Reading a minibinder interface on an ImmA/IrrE family metallo-endopeptidase

The surface this binder covers is a largely helical patch on an ImmA/IrrE family metallo-endopeptidase from Bacillaceae. Nonpolar side chains and a few polar ones line the patch, and a loop runs alongside it. The binder, 83 residues long, lays its first two helices across this surface.

Target sequence: MPRSIKPQMLEGDSEELKQLLTDWISAIDIPVVFENTGSANGYYHLVDNYIAIHEERSTMQQLKTLVHEYAHHLLHRKNGGEFNTASTDIKESQAESVAFIVMAHYNFDTSKYSFPYVAGWSGDIDIIKKIGTDIVKCSHTIIEKLGAKEESKEVVTA

Starting binder: DDDDEEEREEVIEAITEILADIYEEFEYMDNPYLKTLFAEIVLSFLANLFLRLMGRFSDDDERDDMRERIVRRVRRKIRRRRR

Predicted structure:
């Protein structure tokens, strides 16, 4: 039985949430800094390859932001800056979708998530499938990475 | 109206197949909790996202109806593939 931290109904700044944030930061493989990011909750710095999180947000918001920005690291980083068929709105929708899924996995309240408007396009079905496949794979990668610090229950051979 | 329903049915079937294919990625993960998460949360979320990306159905009630039809069909496919 896989075990992960499932802090059910955790609130804003509990000690459990602060520990969870520390664990998540140590589980990912790029630097995270806390600073005043202005009106933004954070950002992923593409060139220098790090995440900035607004230092004054609640711990719960910081957890979500960490996942959202890490999704950009996993999905929206391309060597050479080549053609990217996804628009900025689609990229933000993907990152927010990944954050939604990961936070839902941890049984956090996702009812207040806000998704950027995506202007309608007649999207190629193959492109829509890739957008969704990348979301699911990214979410899985993050869930596994965040869970790797948690020891599995010892298997009782009976 | 018949033409509109035919268009809705085509989109519903296309998104259903996309989501069933995406479910196979979770199936390879051998994680029952992630499979449950997909069936109960991710599926409904992605159905809504894909309907919005296609951009043809601006009426919220219409999209909600289509989303529910998609979710029901994918859940049925998931049950048939769980052998």
């Amino acid at each position: 039985m896989p075990r992960s931290i499932k802090p059910q109904m955790l609130e804003g700044d509990s000690e459990e949430l602060k520990q969870l944030l520390t664990d998540w930061i140590s589980a990912i493989d790029i630097p995270v800094v806390f600073e005043n990011t202005g009106s933004a909750n954070g950002y992923y710095h593409l060139v220098d390859n790090y995440i900035a999180i607004h230092e004054e947000r609640s711990t719960m918001q910081q957890l979500k932001t960490l996942v959202h920005e890490y999704a950009h690291h996993l999905l929206h980083r391309k060597n050479g800056g080549e053609f990217n068929t996804a628009s900025t709105d689609i990229k933000e929708s993907q990152a927010e979708s990944v954050a939604f899924i990961v936070m839902a996995h941890y049984n956090f309240d996702t009812s207040k998530y806000s998704f950027p408007y995506v202007a309608g396009w007649s999207g190629d079905i193959d492109i829509i499938k890739k957008i969704g496949t990348d979301i699911v794979k990214c979410s899985h990668t993050i869930i596994e990475k965040l869970g790797a610090k948690e020891e599995s229950k010892e298997v009782v051979t009976a | 109206d018949d033409d509109d329903e035919e268009e809705r049915e085509e989109v519903i079937e296309a998104i259903t197949e996309i989501l069933a294919d995406i479910y196979e990625e979770f199936e390879y993960m051998d994680n029952p909790y992630l499979k449950t998460l997909f069936a109960e949360i991710v599926l409904s979320f992605l159905a809504n996202l894909f309907l919005r990306l296609m951009g043809r159905f601006s009426d919220d009630d219409e999209r909600d109806d289509m989303r529910e039809r998609i979710v029901r069909r994918v859940r049925r496919k998931i049950r048939r593939r769980r052998r």

Every structure and every verdict on binding here comes from computation, not experiment. Each step makes one mutation in the parent, meaning the best design so far, and is judged against it.

1. The binder's Ile41, in helix 2, rests on the target's Phe100 and Ala104. Should we expect I41Y to leave binding intact, or change it? Change it, for the worse, the prediction says. Tyrosine only grazes the target's Phe100, Ala104 and Asn107, so its long ring probably fits less well than a compact aliphatic group. Ile41 stays.

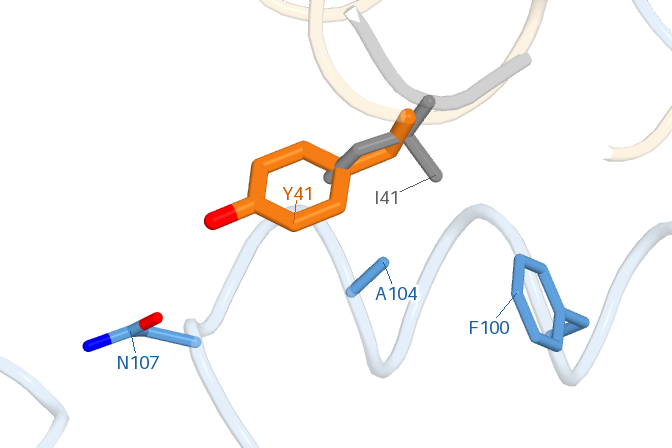
I41Y beside the target's Phe100, Ala104 and Asn107, with the old side chain gray, the new one orange and target residues blue. Here and below, any dashes link polar atoms that lie close in one sampled model; a bond that most other predictions lack is treated as absent in the text.

2. In binder helix 1, Ile22 lies against the target's Gly132, Thr133 and Val136. Does I22K help or harm predicted binding? It harms it greatly, and the complex can no longer be modelled with confidence. Glycine leaves room for a close nonpolar approach, and a charge is likely costly to bury there. The mutation is dropped.

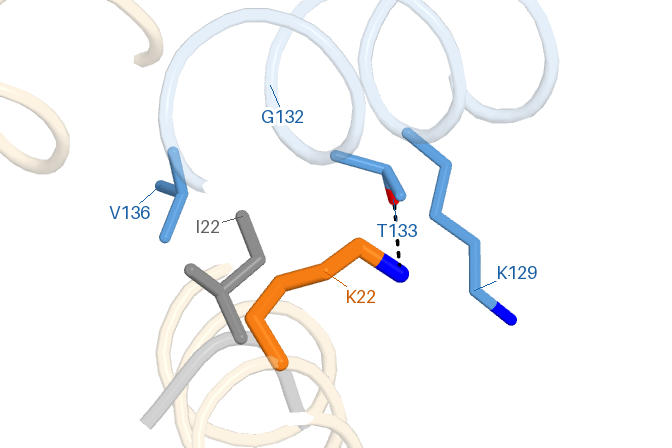
I22K with the target's Gly132, Thr133 and Val136.

3. The binder's Leu46, in helix 2, meets the target's Ile135. Does L46S cost us anything? Yes, a great deal of predicted binding, and no reliable arrangement of the two proteins emerges. Small, polar serine presumably leaves a gap where two hydrophobic side chains met. Leu46 stays.

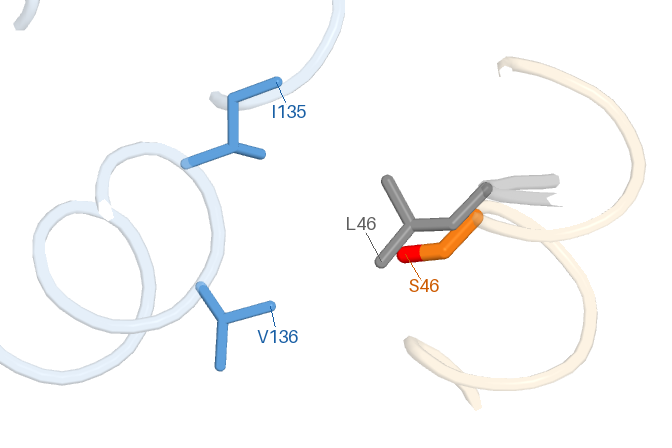
L46S with the target's Ile135 and Val136.

4. Early in binder helix 2, Tyr33 leans on the target's His105. Which way does predicted affinity move with Y33R? Nowhere much. Arginine also leans on His105, suggesting that this contact needs no aromatic ring. Elsewhere, the binder's Leu53 loses a backbone hydrogen bond to the target's Trp121. The parent is unchanged.

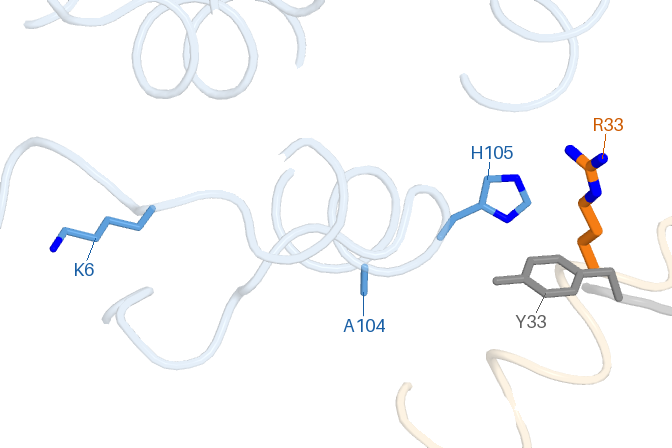
Y33R with the target's Ala104 and His105.

5. The parent still has Tyr33 against the target's His105. Would Y33K tighten or loosen the modelled grip? Tighten it, and this design becomes the parent. Lysine keeps the His105 contact, while the binder's distant Leu53 now nestles against the target's Trp121. Arginine brought no gain, so positive charge alone seems insufficient, and the local contacts do not explain the difference.

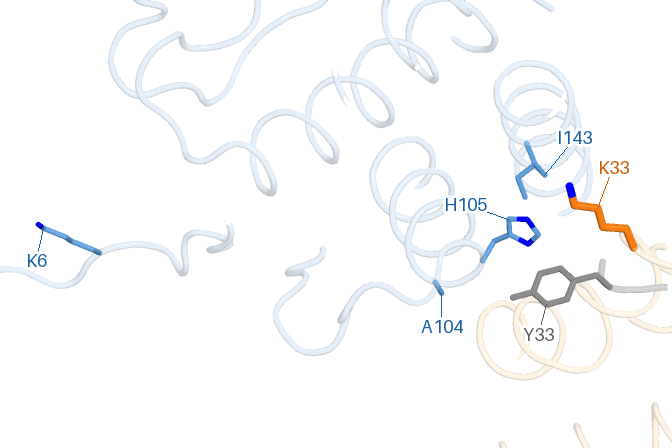
Y33K with the target's Ala104, His105 and Ile143.

6. In this parent, the binder's Ile22 touches the target's Gly132 and Val136. Should we expect I22S to preserve binding, or change it? Change it, much for the worse in the prediction. Serine merely brushes the target's Thr133, and among other shifts the binder's Leu46 parts from the target's Ile135. Taken with the lysine result, this suggests a need for nonpolar bulk. Ile22 stays.

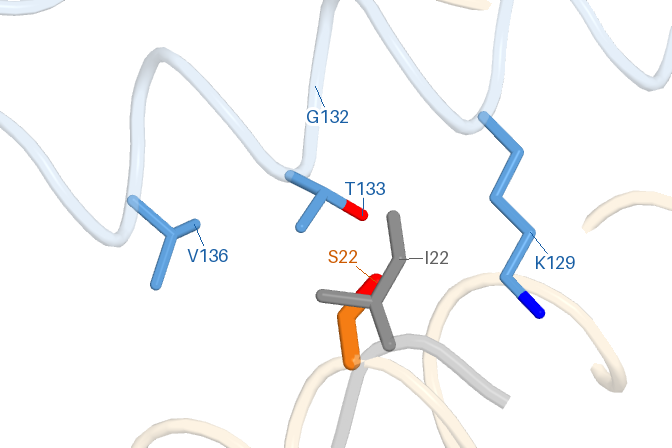
I22S with the target's Gly132, Thr133 and Val136.

7. Midway along binder helix 2, Phe45 contacts the target's Ser97, Phe100, Ile101 and Phe115. Is F45W predicted to help or harm binding? Help, and it is carried forward. Tryptophan gives up Ile101, keeps the other three, reaches the target's Glu96, Tyr113 and Ser114, and hydrogen-bonds to Ser97. Its larger ring system probably bridges helix and loop better, with a ring NH suited to a partly polar site.

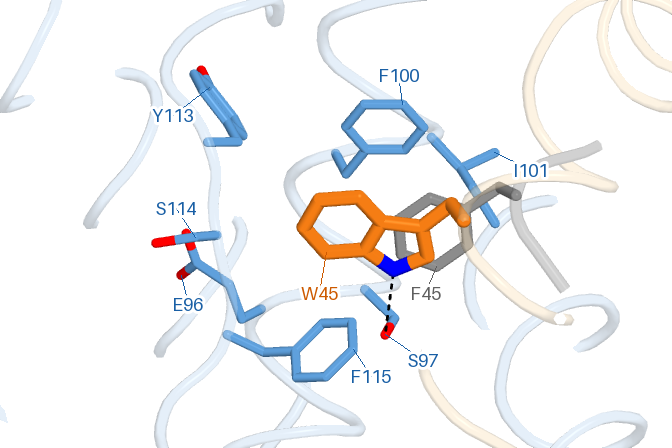
F45W among the target's Glu96, Ser97, Phe100, Ile101, Tyr113, Ser114 and Phe115.

8. Late in binder helix 2, Leu53 now sits against the target's Ile90 and Ile131. Does L53P cost us anything? Yes, predicted binding falls sharply. Proline makes no lasting contact, the binder shifts position, and its Met29 and Leu34 lose target contacts far from the mutation. Proline lacks both leucine's reach and a backbone NH, so it likely spoils the packing and distorts the helix. It is discarded.

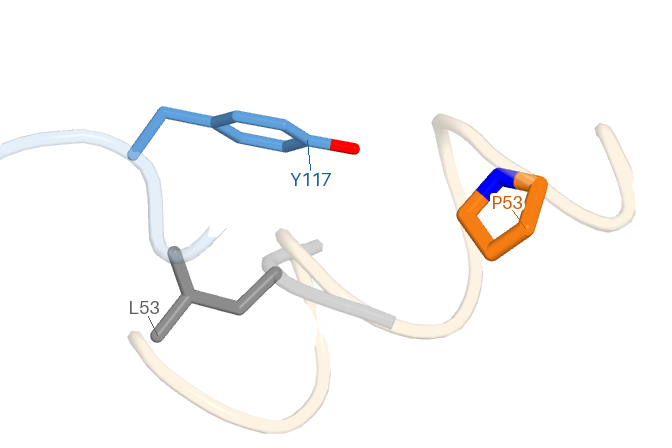
L53P near the target's Tyr117, with the old binder laid onto the new pose.

9. The binder's Trp45 spans the target's Glu96, Ser97, Phe100 and loop residues Tyr113 to Phe115. Which way does predicted affinity move with W45L? Downward. Leucine touches the target's Ser97, Phe100, Ile101 and Phe115 but makes no hydrogen bond, and the binder's Asn48, Leu49 and Arg52 all leave Phe115. The big ring apparently helps hold this loop against the binder. Trp45 stays.

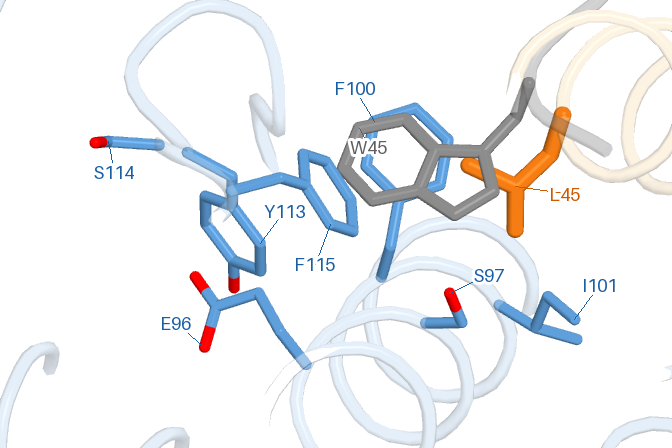
W45L with the target's Ser97, Phe100, Ile101 and Phe115.

10. In binder helix 1, Phe26 presses on the target's Val136. Would F26M tighten or loosen the modelled grip? Tighten it, giving a new parent. Methionine still touches Val136, the binder's Phe38 now joins it there, and the binder's Glu25 forms a salt bridge with the target's Lys129. A flexible side chain may let its neighbours settle more closely than the rigid ring did.

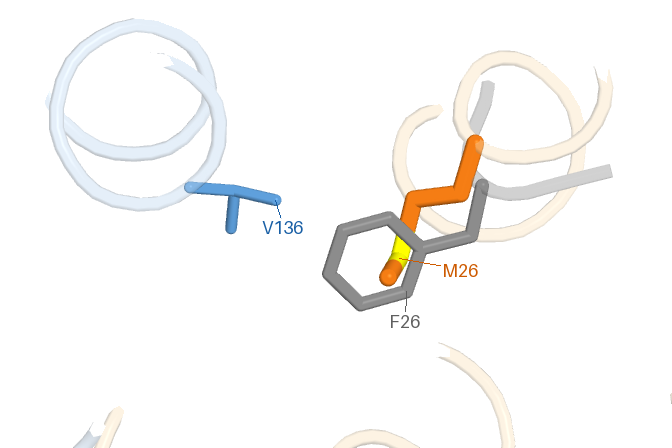
F26M with the target's Val136.

11. The binder's Phe38, in helix 2, now bears on the target's Val136. Should we expect F38E to leave binding intact, or change it? Change it, with a large predicted loss. Glutamate finds no stable partner on the target, and the salt bridge from binder Glu25 to target Lys129 disappears. A carboxylate is probably ill suited to this nonpolar cluster. The parent stands.

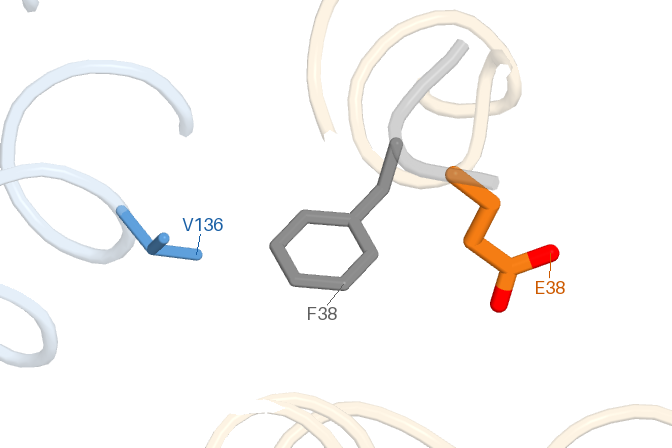
F38E with the target's Val136.

12. Starting again from the binder's Phe38 against the target's Val136, does F38L help or harm predicted binding? It harms it, though less than glutamate did. Leucine still reaches Val136, but the binder's Met29 no longer does. Being hydrophobic seems only part of the requirement, with the ring's size or shape supplying the rest. Phe38 stays.

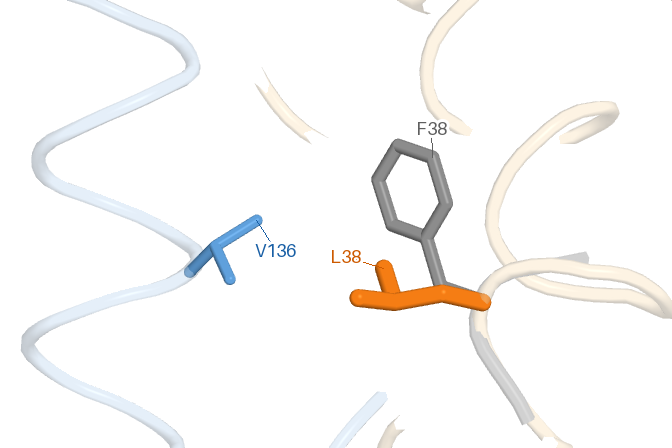
F38L with the target's Val136.

13. Near the end of binder helix 1, Met29 touches the target's Val136, Lys137 and His140. Does M29F cost us anything? No, predicted binding holds at about the same level. Phenylalanine meets the same residues, so either large nonpolar side chain seems able to cover this spot. With no clear gain, the parent keeps Met29.

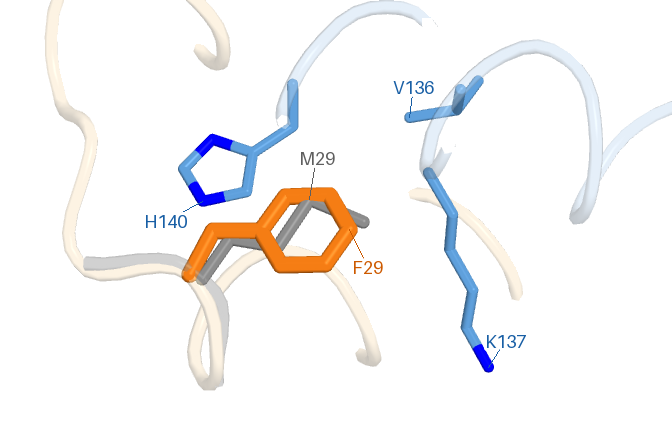
M29F with the target's Val136, Lys137 and His140.

14. The binder's Ile41 now rests on just the target's Phe100. Which way does predicted affinity move with I41L? It stays about where it was. Leucine preserves the Phe100 contact, which tyrosine barely made, so a medium aliphatic side chain appears to matter more than its exact branching. Ile41 is retained.

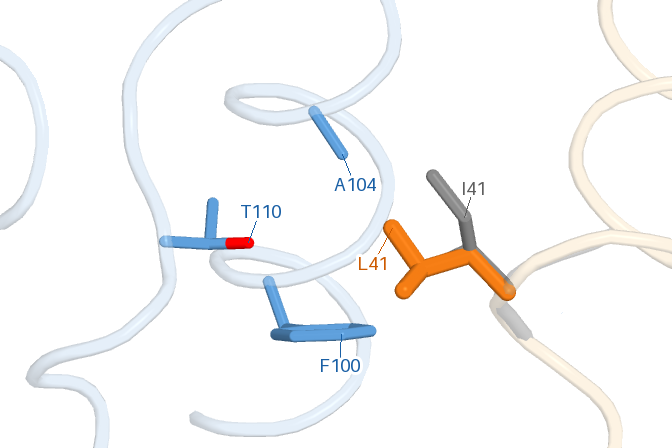
I41L with the target's Phe100, Ala104 and Thr110.

15. In binder helix 1, Ala14 hardly reaches the target's Ile125. Would A14V tighten or loosen the modelled grip? Neither, most likely. Valine does make firm contact with Ile125, but the binder's Met54 loses that same residue and its Leu53 loses the target's Ile128. The gain and the losses may simply cancel. Ala14 stays.

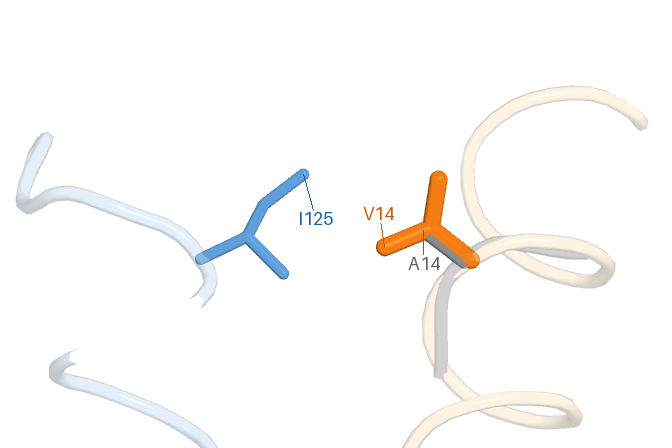
A14V with the target's Ile125.

16. The binder's Leu37, in helix 2, covers the target's Ile101, Ala104 and His105. Should we expect L37V to leave binding intact, or change it? Leave it roughly intact, by prediction. The shorter valine misses Ile101, but the binder's Leu34 picks up the target's His105 and Ile143, and its Ile41 picks up Ala104. These neighbours perhaps make up the difference. The parent keeps Leu37.

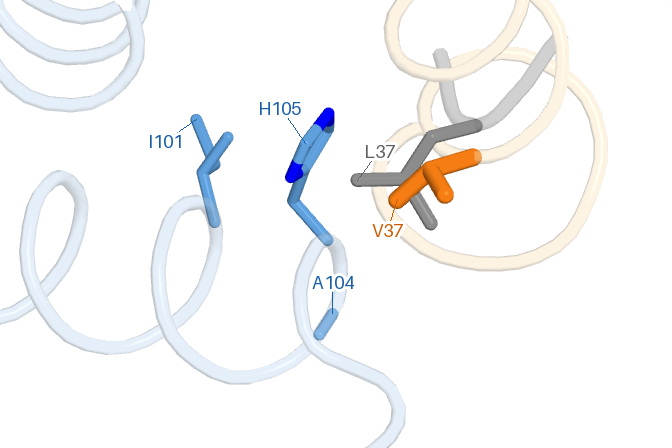
L37V with the target's Ile101, Ala104 and His105.

17. The binder's Leu53 now lies among the target's Trp121, Ile128 and Ile131, with a hydrogen bond between its backbone and that of Trp121. Is L53D predicted to help or harm binding? Harm it, severely. Aspartate trades all of these contacts for a hydrogen bond to the target's Ser122, which probably cannot repay the lost hydrophobic packing. Leu53 stays.

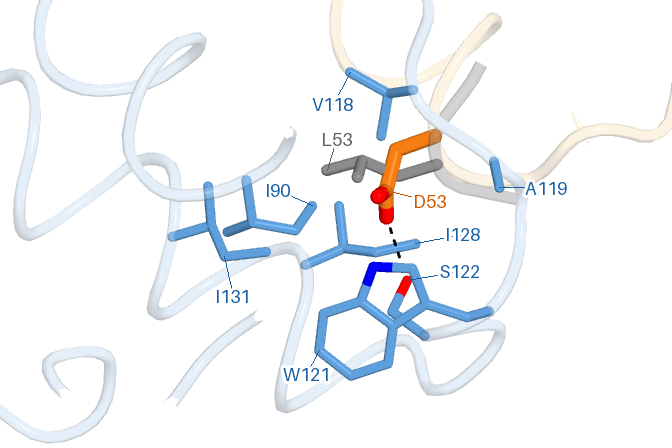
L53D with the target's Trp121, Ser122, Ile128 and Ile131.

18. With the binder's Leu53 still against the target's Trp121, Ile128 and Ile131, does L53I cost us anything? No, predicted binding is about the same. Isoleucine keeps those contacts, adds the target's Ile90, and makes backbone hydrogen bonds to both Trp121 and Ser122. Unlike proline or aspartate, it seems to fill the site as leucine does, but the extra contacts bring no clear gain. The parent stands.

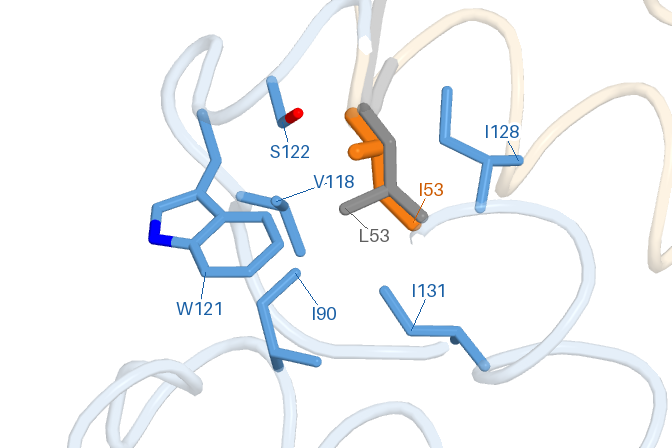
L53I with the target's Ile90, Trp121, Ser122, Ile128 and Ile131.

The best design overall is the one from step 10, carrying F26M/Y33K/F45W. Its interface is modelled with confidence, and it is predicted to bind far better than the starting design.

Final binder: DDDDEEEREEVIEAITEILADIYEEMEYMDNPKLKTLFAEIVLSWLANLFLRLMGRFSDDDERDDMRERIVRRVRRKIRRRRR

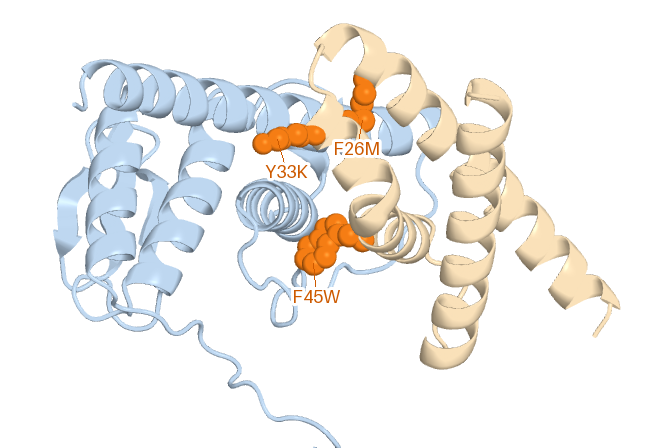
The final complex, with the target pale blue, the binder pale orange and the side chains that differ from the start as orange spheres.

What does this target want from a binder? The predictions favor a hydrophobic face built on isoleucine at binder position 22, against the target's Gly132 and Val136, and leucine at 46, against Ile135. They favor leucine or isoleucine at 53, by the target's Trp121, Ile128 and Ile131. Around the target's Val136, they prefer phenylalanine at 38 and methionine at 26. At 45 they prefer tryptophan, which reaches from the target's Ser97 to the loop bearing Phe115.

At binder position 33, by the target's His105, lysine is favored over tyrosine or arginine, and the binder's Asp21 and Glu25 supply salt bridges to the target's Lys129. The predictions leave some freedom among nonpolar residues: alanine or valine at 14, methionine or phenylalanine at 29, leucine or valine at 37, and isoleucine or leucine at 41. They most strongly disfavor charge at 22, 38 and 53, serine at 22 and 46, and proline at 53. Tyrosine at 41 and leucine at 38 or 45 carry smaller but clear predicted costs.